An aspartate closes the target sequence, its acidic side chain exposed on a loop at the very end of the chain. It marks one edge of a site that also takes in strands bearing valines and a glutamate, and a helix bearing a threonine and an arginine. The target is a predicted DNA-binding protein of the UPF0251 family from Desulfuromusa, possibly a single domain of it. The binder is an antibody Fv with a heavy chain (HC) and a light chain (LC).

Target sequence: MSPRPRKPRKCCPSRRPADHMFKPAGTPVSKLQVVELEADELEALSLCDRDAMTQAEAGEQMEVSRGTVQRLVTSGRKKIIEALLSGHVLVIKPHD

Starting design: VH: EVKLQESGPSLVKPSQTLSLTCSVTGDSLDSSYWSWIRQFPGNRLEYMGFVYYNGSTKYNPSLKSRISITRDTSKNQYYLDLNSVTTEDTAVYYCANSSLDYWGQGTTVTVSS VL: DIELTQSPATLSVTPGNSVSISCRASQSLARSEDLDVLFWYQQKSHESPRLLIKYALFLVSGIPSRFSGSGSGTDFTLSINSVETEDLAVYFCQQAKQSPKTFGGGTKLEIK

The two are predicted to dock like this:
């Protein structure tokens, strides 16, 4: 085994959202709860649900396992649906 | 729910390497990123850095030459190594998740001769 | 680095009264309109910090409704309406707009 079994990866996912906050129209901010979508969740959803990659293909591009992509997609989908159905603010978490 | 637990020595001599472990349950290190923060005497908090799900890291520039954060996903643990410590590194050390809403209980590390 | 300045450093209050804690940032924390990347924490003695408010305005589930956050840009406020004895703690603001993440110096709330 080499000292590094994988090549170094970029620190941050590359997808950029159109905005960092999506909220129900007409509801006062003080009455809203926040659902935070992580940058890696957005990346996985973009590859699988927008670009129609399999989870294995997305895993190759993200340099993570297919199982990791599955967890990210499952979590991201749940967060988006929860925000839509419960009227929460969806915040795309700032990437550091 | 997510739980984090710090462990490691409470006393380290100057010029040595401080090494700590964070054990995580209720979530996987294969997603998001995982942080180390410290709190000095007098309450000041300093964000030290993090390790990403893919193993890459980002460090506070004030520590960049001395700090290393690594992980072992098979044990669901991540680690802090801080080299060449001085008494100014005496602090309570915390591990935390990416949103900083789950913190460990903290472990006090004293650097003294 | 973005510097966060909290005031006052120490605050004494009688239970039932209301208080406000200020956090001023050296530069704007706005990520987009209406989204300021500022967080508030409570830390009781011998405990780790507890998140109270996300993105300046949003109360975390399970935190009492007497806590609220306000402000935008560079000026932010944590308000505690009708302070209770259990609110004795140090309060911190924290920004995640720009790396490295930074914390305010803290405000100690004392109960008379």
């Amino acid at each position: 085994m080499s000292p590094r079994p994988r090549k170094p990866r970029k620190c941050c996912p590359s997808r950029r959202p159109a905005d960092h906050m999506f909220k129900p129209a007409g509801t006062p901010v003080s009455k809203l709860q926040v659902v935070e979508l992580e940058a890696d969740e957005l990346e996985a959803l973009s590859l699988c649900d927008r670009d129609a990659m399999t989870q294995a293909e997305a895993g190759e591009q993200m340099e993570v396992s297919r199982g990791t992509v599955q967890r990210l997609v499952t979590s991201g989908r749940k967060k988006i649906i929860e925000a839509l159905l419960s009227g929460h603010v969806l915040v795309i978490k700032p990437h550091d | 729910e997510v739980k984090l637990q710090e462990s490691g020595p409470s006393l380290v001599k100057p010029s040595q390497t401080l090494s700590l472990t964070c054990s995580v349950t209720g979530d996987s290190l294969d997603s998001s990123y995982w942080s180390w923060i410290r709190q000095f005497p007098g309450n000041r908090l300093e964000y030290m850095g993090f390790v990403y799900y893919n193993g890459s890291t980002k460090y506070n520039p004030s520590l960049k030459s001395r700090i290393s954060i690594t992980r072992d996903t098979s044990k669901n643990q991540y680690y802090l190594d801080l080299n060449s410590v001085t008494t100014e590194d005496t602090a309570v050390y915390y591990c935390a998740n990416s949103s900083l809403d789950y913190w460990g209980q903290g472990t006090t590390v004293t650097v003294s001769s | 680095d973005i510097e966060l300045t909290q005031s006052p450093a120490t605050l004494s209050v009688t239970p039932g009264n209301s208080v406000s804690i200020s956090c001023r940032a050296s530069q704007s924390l706005a990520r987009s309109e209406d989204l300021d990347v500022l967080f508030w924490y409570q830390q009781k003695s011998h405990e780790s910090p507890r998140l109270l408010i996300k993105y300046a305005l949003f109360l975390v589930s399970g935190i009492p409704s007497r806590f609220s956050g306000s402000g935008s840009g560079t000026d932010f406020t944590l308000s505690i309406n009708s302070v209770e004895t259990e609110d004795l703690a140090v309060y911190f603001c924290q920004q995640a707009k720009q790396s490295p993440k930074t914390f305010g110096g803290g405000t100690k709330l004392e109960i008379k």

Every structure here, and every effect on binding, is computed rather than measured. Numbering runs sequentially along each chain and follows no antibody scheme. Binder residues carry HC or LC, and residues without a prefix belong to the target.

At the start, HC D30 forms a salt bridge with R71, HC S98 and HC S99 hydrogen-bond to K93, and LC K101 pairs with the terminal aspartate, D96. LC Y55 and LC F58 lie against the strands. Each step tests a replacement against the baseline, the best design so far, which is initially the starting design.

Step 1 is HC S98Y, in CDR-H3, and it likely loses on binding by a wide margin. The serine hydrogen-bonds to E38 and K93, and its backbone also bonds to K93. With tyrosine, the prediction finds no reliable placement of the antibody on the target, so there are no new contacts to inspect. A rigid aromatic ring may simply not fit among these charged side chains. The serine stays.

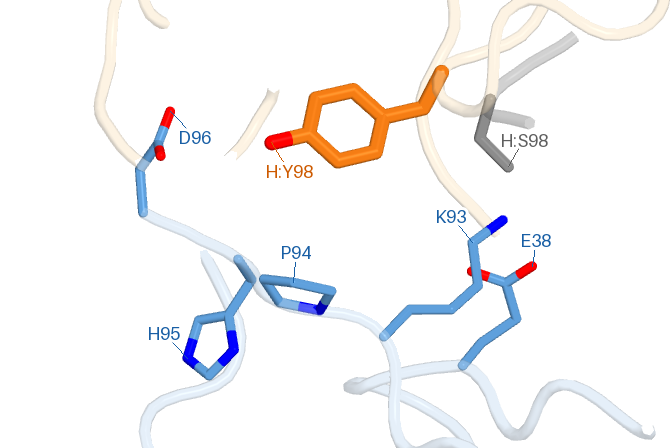
HC S98Y beside E38, K93 and D96, with the old side chain gray, the new one orange and target residues blue. In every panel, a dashed line is a polar contact in that particular model; only those that persist from model to model count as bonds in the text.

In step 2, with HC S31A in CDR-H1, the complex is predicted to form about as readily as before. Serine and alanine both only graze D40 and L72, so the hydroxyl appears to do little. Elsewhere, HC D30 gains a hydrogen bond to T68, while HC Y52 leaves C11 and HC S98 loses its backbone bond to K93. The baseline is unchanged.

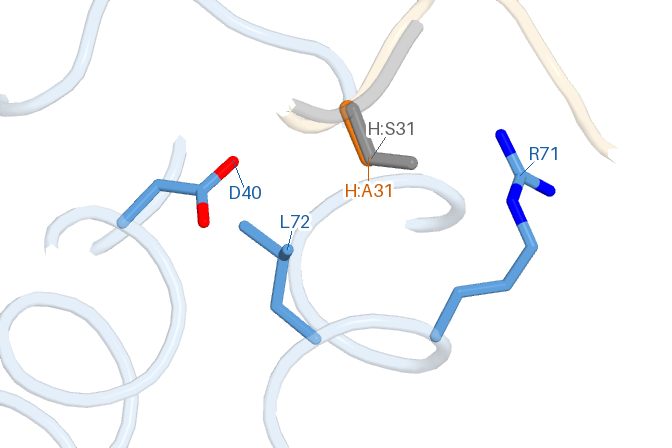
HC S31A with D40, R71 and L72.

Step 3 makes HC Y33K, also in CDR-H1, and according to the prediction this variant binds better than the baseline. The tyrosine only brushes K93, whereas the lysine forms a salt bridge with D96. LC R31 also gains hydrogen bonds to H20 and the backbone of I92, although HC Y52 leaves C12, LC V37 leaves P94, and the HC S98 backbone bond to K93 goes. The likely lesson is that a long, positive side chain puts a nearly idle position to work by reaching an acid. HC K33 joins the baseline.

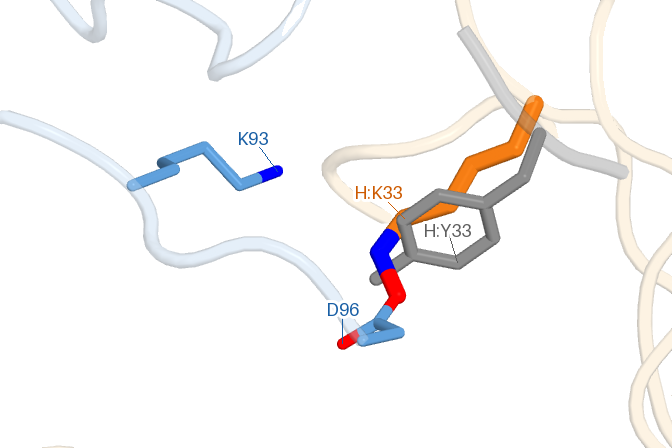
HC Y33K with K93 and D96.

Step 4, LC D34L in CDR-L1, leaves predicted engagement of the target comparable to the baseline. The aspartate lies at the fringe of M21 and K23, and the leucine settles against M21. Leucine suits methionine chemically, but this added nonpolar contact brings no evident benefit, and the replacement is not kept.

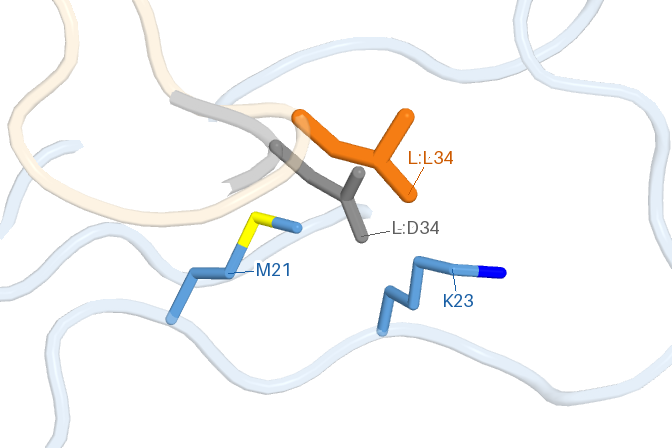
LC D34L with M21 and K23.

Step 5 is LC F58V, in CDR-L2, and it likely ties on binding. The phenylalanine covers V29, L32, V34 and V89, while the smaller valine reaches only V29 and V34. LC L57 picks up contact with S30, and LC R31 loses its bonds to H20 and I92. This hydrophobic patch seems content with partial cover. The baseline keeps its phenylalanine.

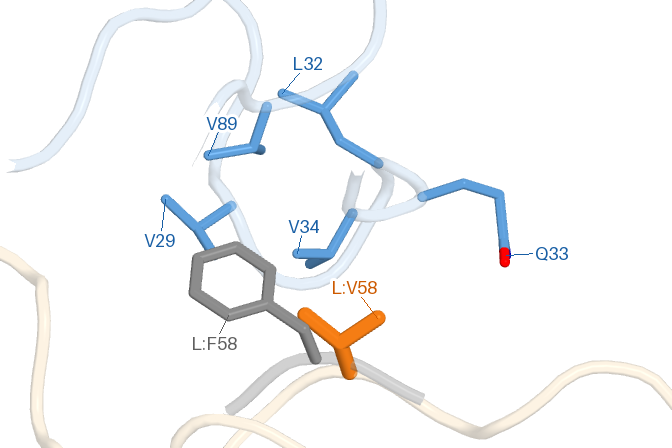
LC F58V with V29, L32, V34 and V89.

In step 6, with LC Y55S in the same loop, the complex is predicted to form far less readily. The tyrosine rests against V34, E36 and V91 and hydrogen-bonds to E36. The serine variant yields no trustworthy bound arrangement. Serine keeps a hydroxyl but has neither the ring nor its reach, so it probably gives up the packing and the hydrogen bond together. The tyrosine stays.

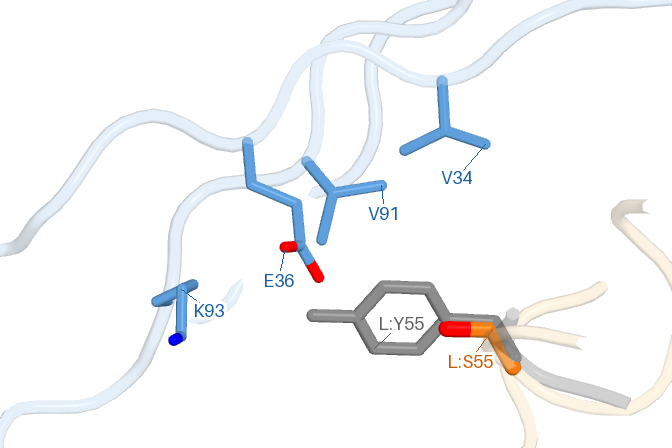
LC Y55S with V34, E36, V91 and K93.

Step 7 makes HC S98K, and according to the prediction it binds no differently from the baseline. The serine's hydrogen bonds to E38 and K93 give way to a salt bridge with D96, but the lysine also sits close to the like charge of K93. HC S31 gains contact with R71, HC Y53 trades V64 for L72, and LC L35 leaves M21. Gains and costs plausibly cancel. Since lysine is tolerated here and tyrosine is not, flexibility may matter more than length. The replacement is set aside.

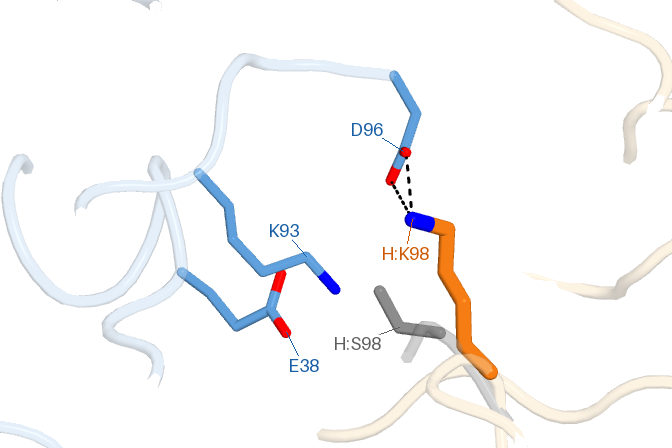
HC S98K with E38, K93 and D96.

Step 8, HC Y53Q in CDR-H2, reduces predicted engagement relative to the baseline. The tyrosine lies against D40 and V64, whereas the glutamine hydrogen-bonds to D40 and no longer packs against V64. One reading is that a flexible polar group, which can bond equally well with water, earns too little to repay the lost packing. It is not adopted.

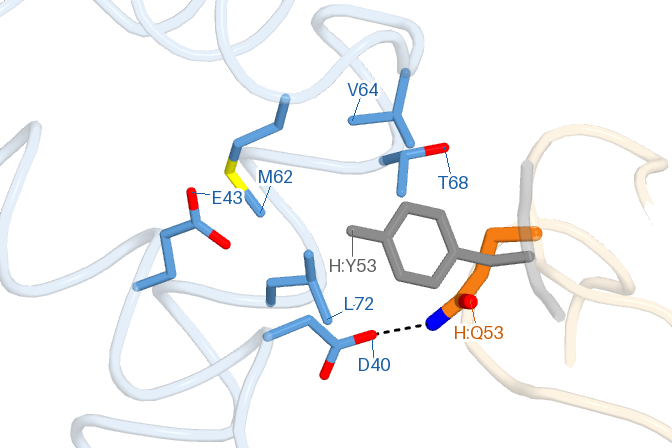
HC Y53Q with D40, V64 and their neighbors.

Step 9 is HC Y53V, and it likely wins on binding. The valine gives up the tyrosine's packing on D40 and V64 and only skims T68 and R71, so its own contacts do not explain the result. Around it, HC S32 gains a hydrogen bond to D40, HC Y52 packs against D40, and HC N54 bonds to the backbone of E63, while HC D30 loses its salt bridge with R71. Perhaps a compact, nonpolar residue lets the neighboring loops settle in a way that neither tyrosine nor glutamine allows. HC V53 joins HC K33 in the baseline.

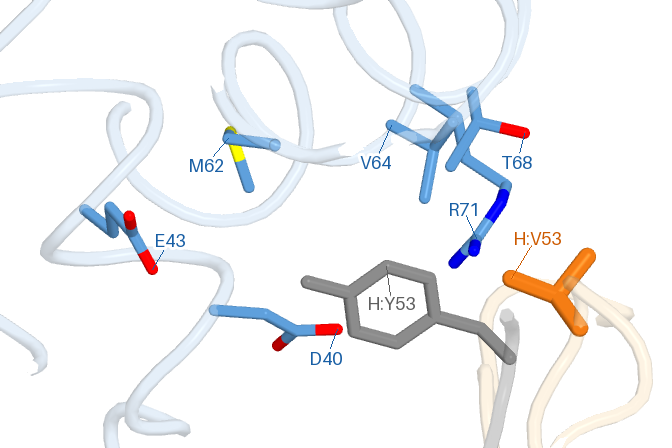
HC Y53V with D40, V64, T68 and R71.

In step 10, with LC K54L in the framework just before CDR-L2, the complex is predicted to form as readily as the baseline's. The lysine's salt bridge with E36 is exchanged for leucine packing against V34. Meanwhile HC S99 gains a hydrogen bond to E36, and HC S98 one to K93. The salt bridge thus looks replaceable, perhaps because E36 finds another partner. The lysine is retained.

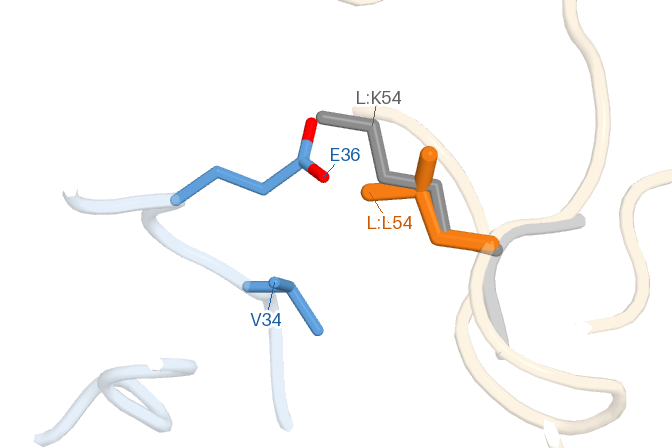
LC K54L with V34 and E36.

Step 11 makes HC S31A on the present baseline, and according to the prediction binding is about the same. The serine now has only a glancing contact with R71, and the alanine has no lasting contact with the target. There seems to be little to lose, and the baseline stands.

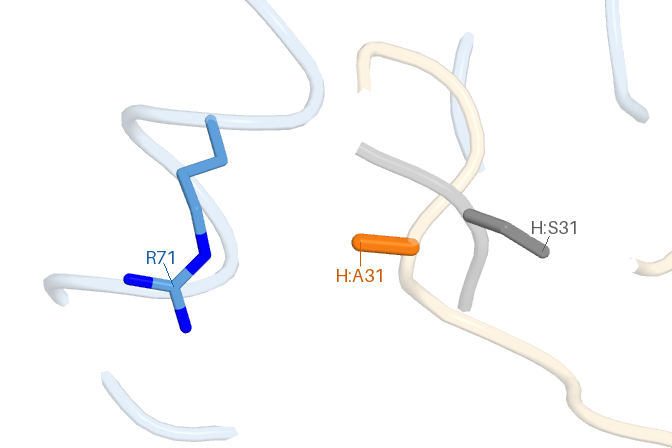
HC S31A with R71.

Step 12, HC Y52R in CDR-H2, improves predicted engagement relative to the baseline. The tyrosine packs against D40 and hydrogen-bonds to it, whereas the arginine bonds to the backbone of D96. In CDR-H1, HC S28 comes to rest on R71, and HC D30 bonds to T68 through both side chain and backbone. Lost are the bonds from HC S32 to D40 and from HC N54 to E63, along with the packing of HC K33 on D96. A long, positive hydrogen-bond donor suits the acidic chain end, though the closer fit on the helix may matter as much. HC R52 is carried forward.

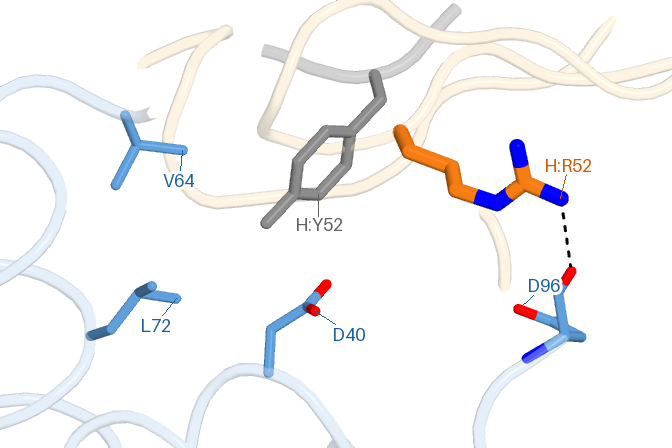
HC Y52R with D40, V64, L72 and D96.

Step 13 is HC S31A in this new setting, and it likely ties on binding. The serine now lies against R71, and the alanine touches both R71 and L72. In exchange, HC S28 leaves R71 and HC D30 loses its backbone bond to T68. Either small side chain appears to serve, and the serine remains.

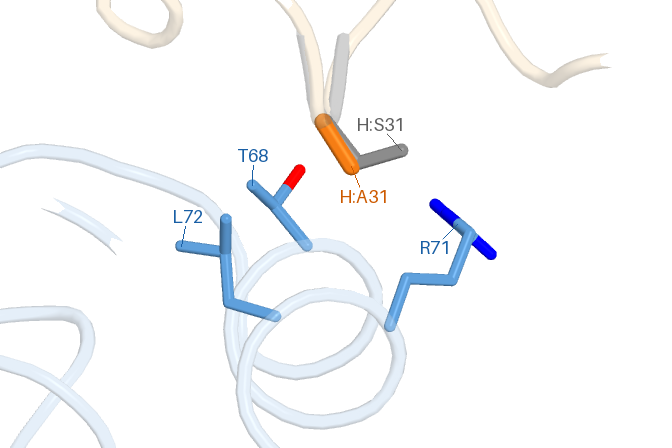
HC S31A with T68, R71 and L72.

In step 14, with LC D36H in CDR-L1, the complex is predicted to form just as readily. Neither residue keeps up any contact with the target, which probably explains why removing the charge matters so little. LC R31 gains a bond to the backbone of I92 without evident benefit. The replacement is not kept.

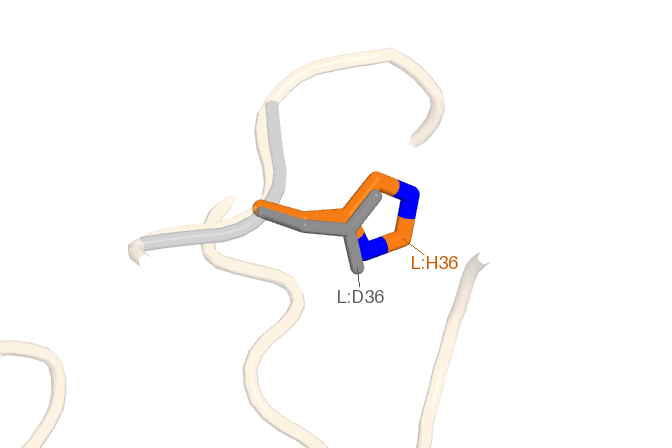
LC D36H, with no target residue near enough to be drawn.

Step 15 makes HC L29I in CDR-H1, and according to the prediction it binds much like the baseline. Neither leucine nor isoleucine holds a contact with the target. Moving the branch point of this side chain apparently leaves the binding surface intact, and the leucine stays.

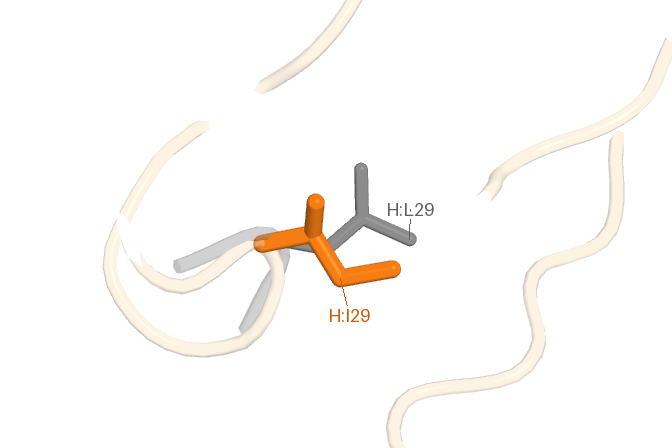
HC L29I, with no target residue within drawing range.

Step 16, LC L59A in CDR-L2, gives predicted engagement comparable to the baseline. The leucine just grazes Q33, and the alanine falls out of reach. That marginal contact seems dispensable, but removing it gains nothing, so the baseline is unchanged.

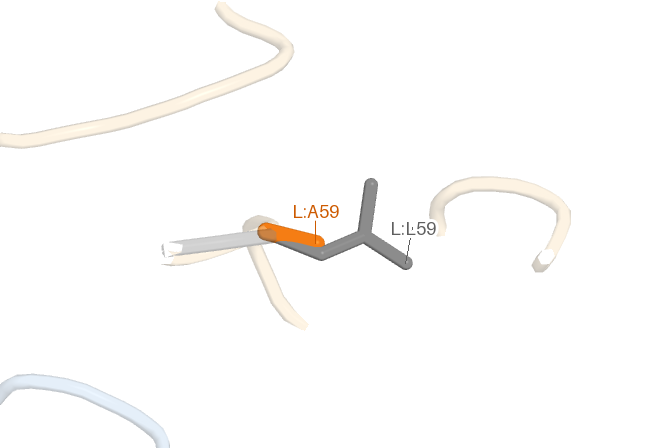
LC L59A, with no target residue close enough to appear.

Step 17 is HC S31D, and it likely loses on binding. The aspartate turns the serine's packing on R71 into a salt bridge, which looks attractive in isolation. However, HC D30 loses its hydrogen bonds to T68, HC S28 leaves R71, and HC K33 ends up near the like charge of K93. New packing of HC S32 on E38 and HC V53 on T68 does not appear to compensate. An acid next to HC D30 may compete for R71 and displace the loop, which neutral serine and alanine would have less reason to do. The replacement is dropped.

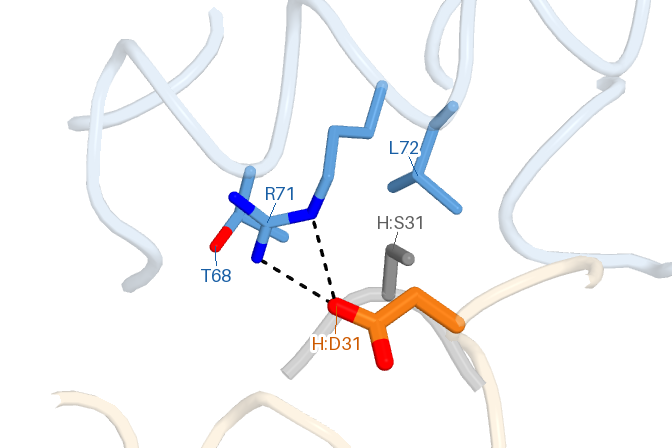
HC S31D with T68, R71 and L72.

The best design overall is therefore the one from step 12. It carries HC Y33K, HC Y53V and HC Y52R with an unchanged LC, and it is predicted to bind far better than the starting design, with a confidently modelled interface.

Final design: VH: EVKLQESGPSLVKPSQTLSLTCSVTGDSLDSSKWSWIRQFPGNRLEYMGFVRVNGSTKYNPSLKSRISITRDTSKNQYYLDLNSVTTEDTAVYYCANSSLDYWGQGTTVTVSS VL: DIELTQSPATLSVTPGNSVSISCRASQSLARSEDLDVLFWYQQKSHESPRLLIKYALFLVSGIPSRFSGSGSGTDFTLSINSVETEDLAVYFCQQAKQSPKTFGGGTKLEIK

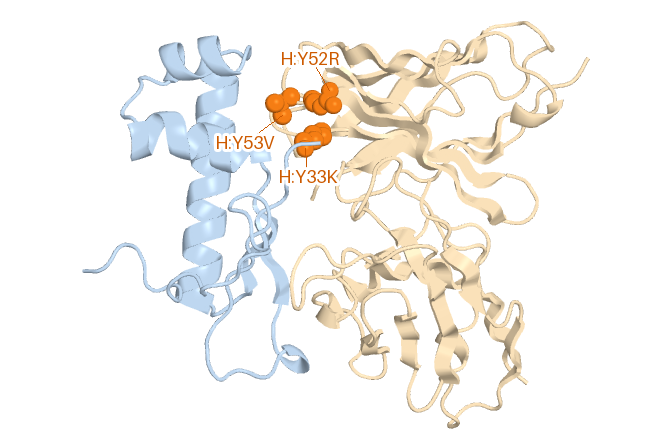
The whole final complex, with the target pale blue, the binder pale orange and the side chains that differ from the start as orange spheres.

At the acidic chain end, the predictions favor long, positive side chains: lysine at HC 33 for a salt bridge with D96, and arginine at HC 52 for a hydrogen bond to its backbone. On the strands they favor keeping LC Y55, with its ring against V34 and V91 and its hydrogen bond to E36. The neighboring positions are more forgiving, with phenylalanine or valine serving at LC 58 and lysine or leucine at LC 54. On the helix, the favored design has HC D30 holding T68 and R71, a small neutral residue at HC 31, and a compact valine nearby at HC 53.

The predictions argue against tyrosine at HC 98, serine at LC 55, glutamine at HC 53 and aspartate at HC 31. The replacements tried at HC 29, LC 34, LC 36 and LC 59 offer no clear return. A new salt bridge or hydrogen bond is not enough in itself, and is best weighed against the contacts it displaces and the like charges it brings together.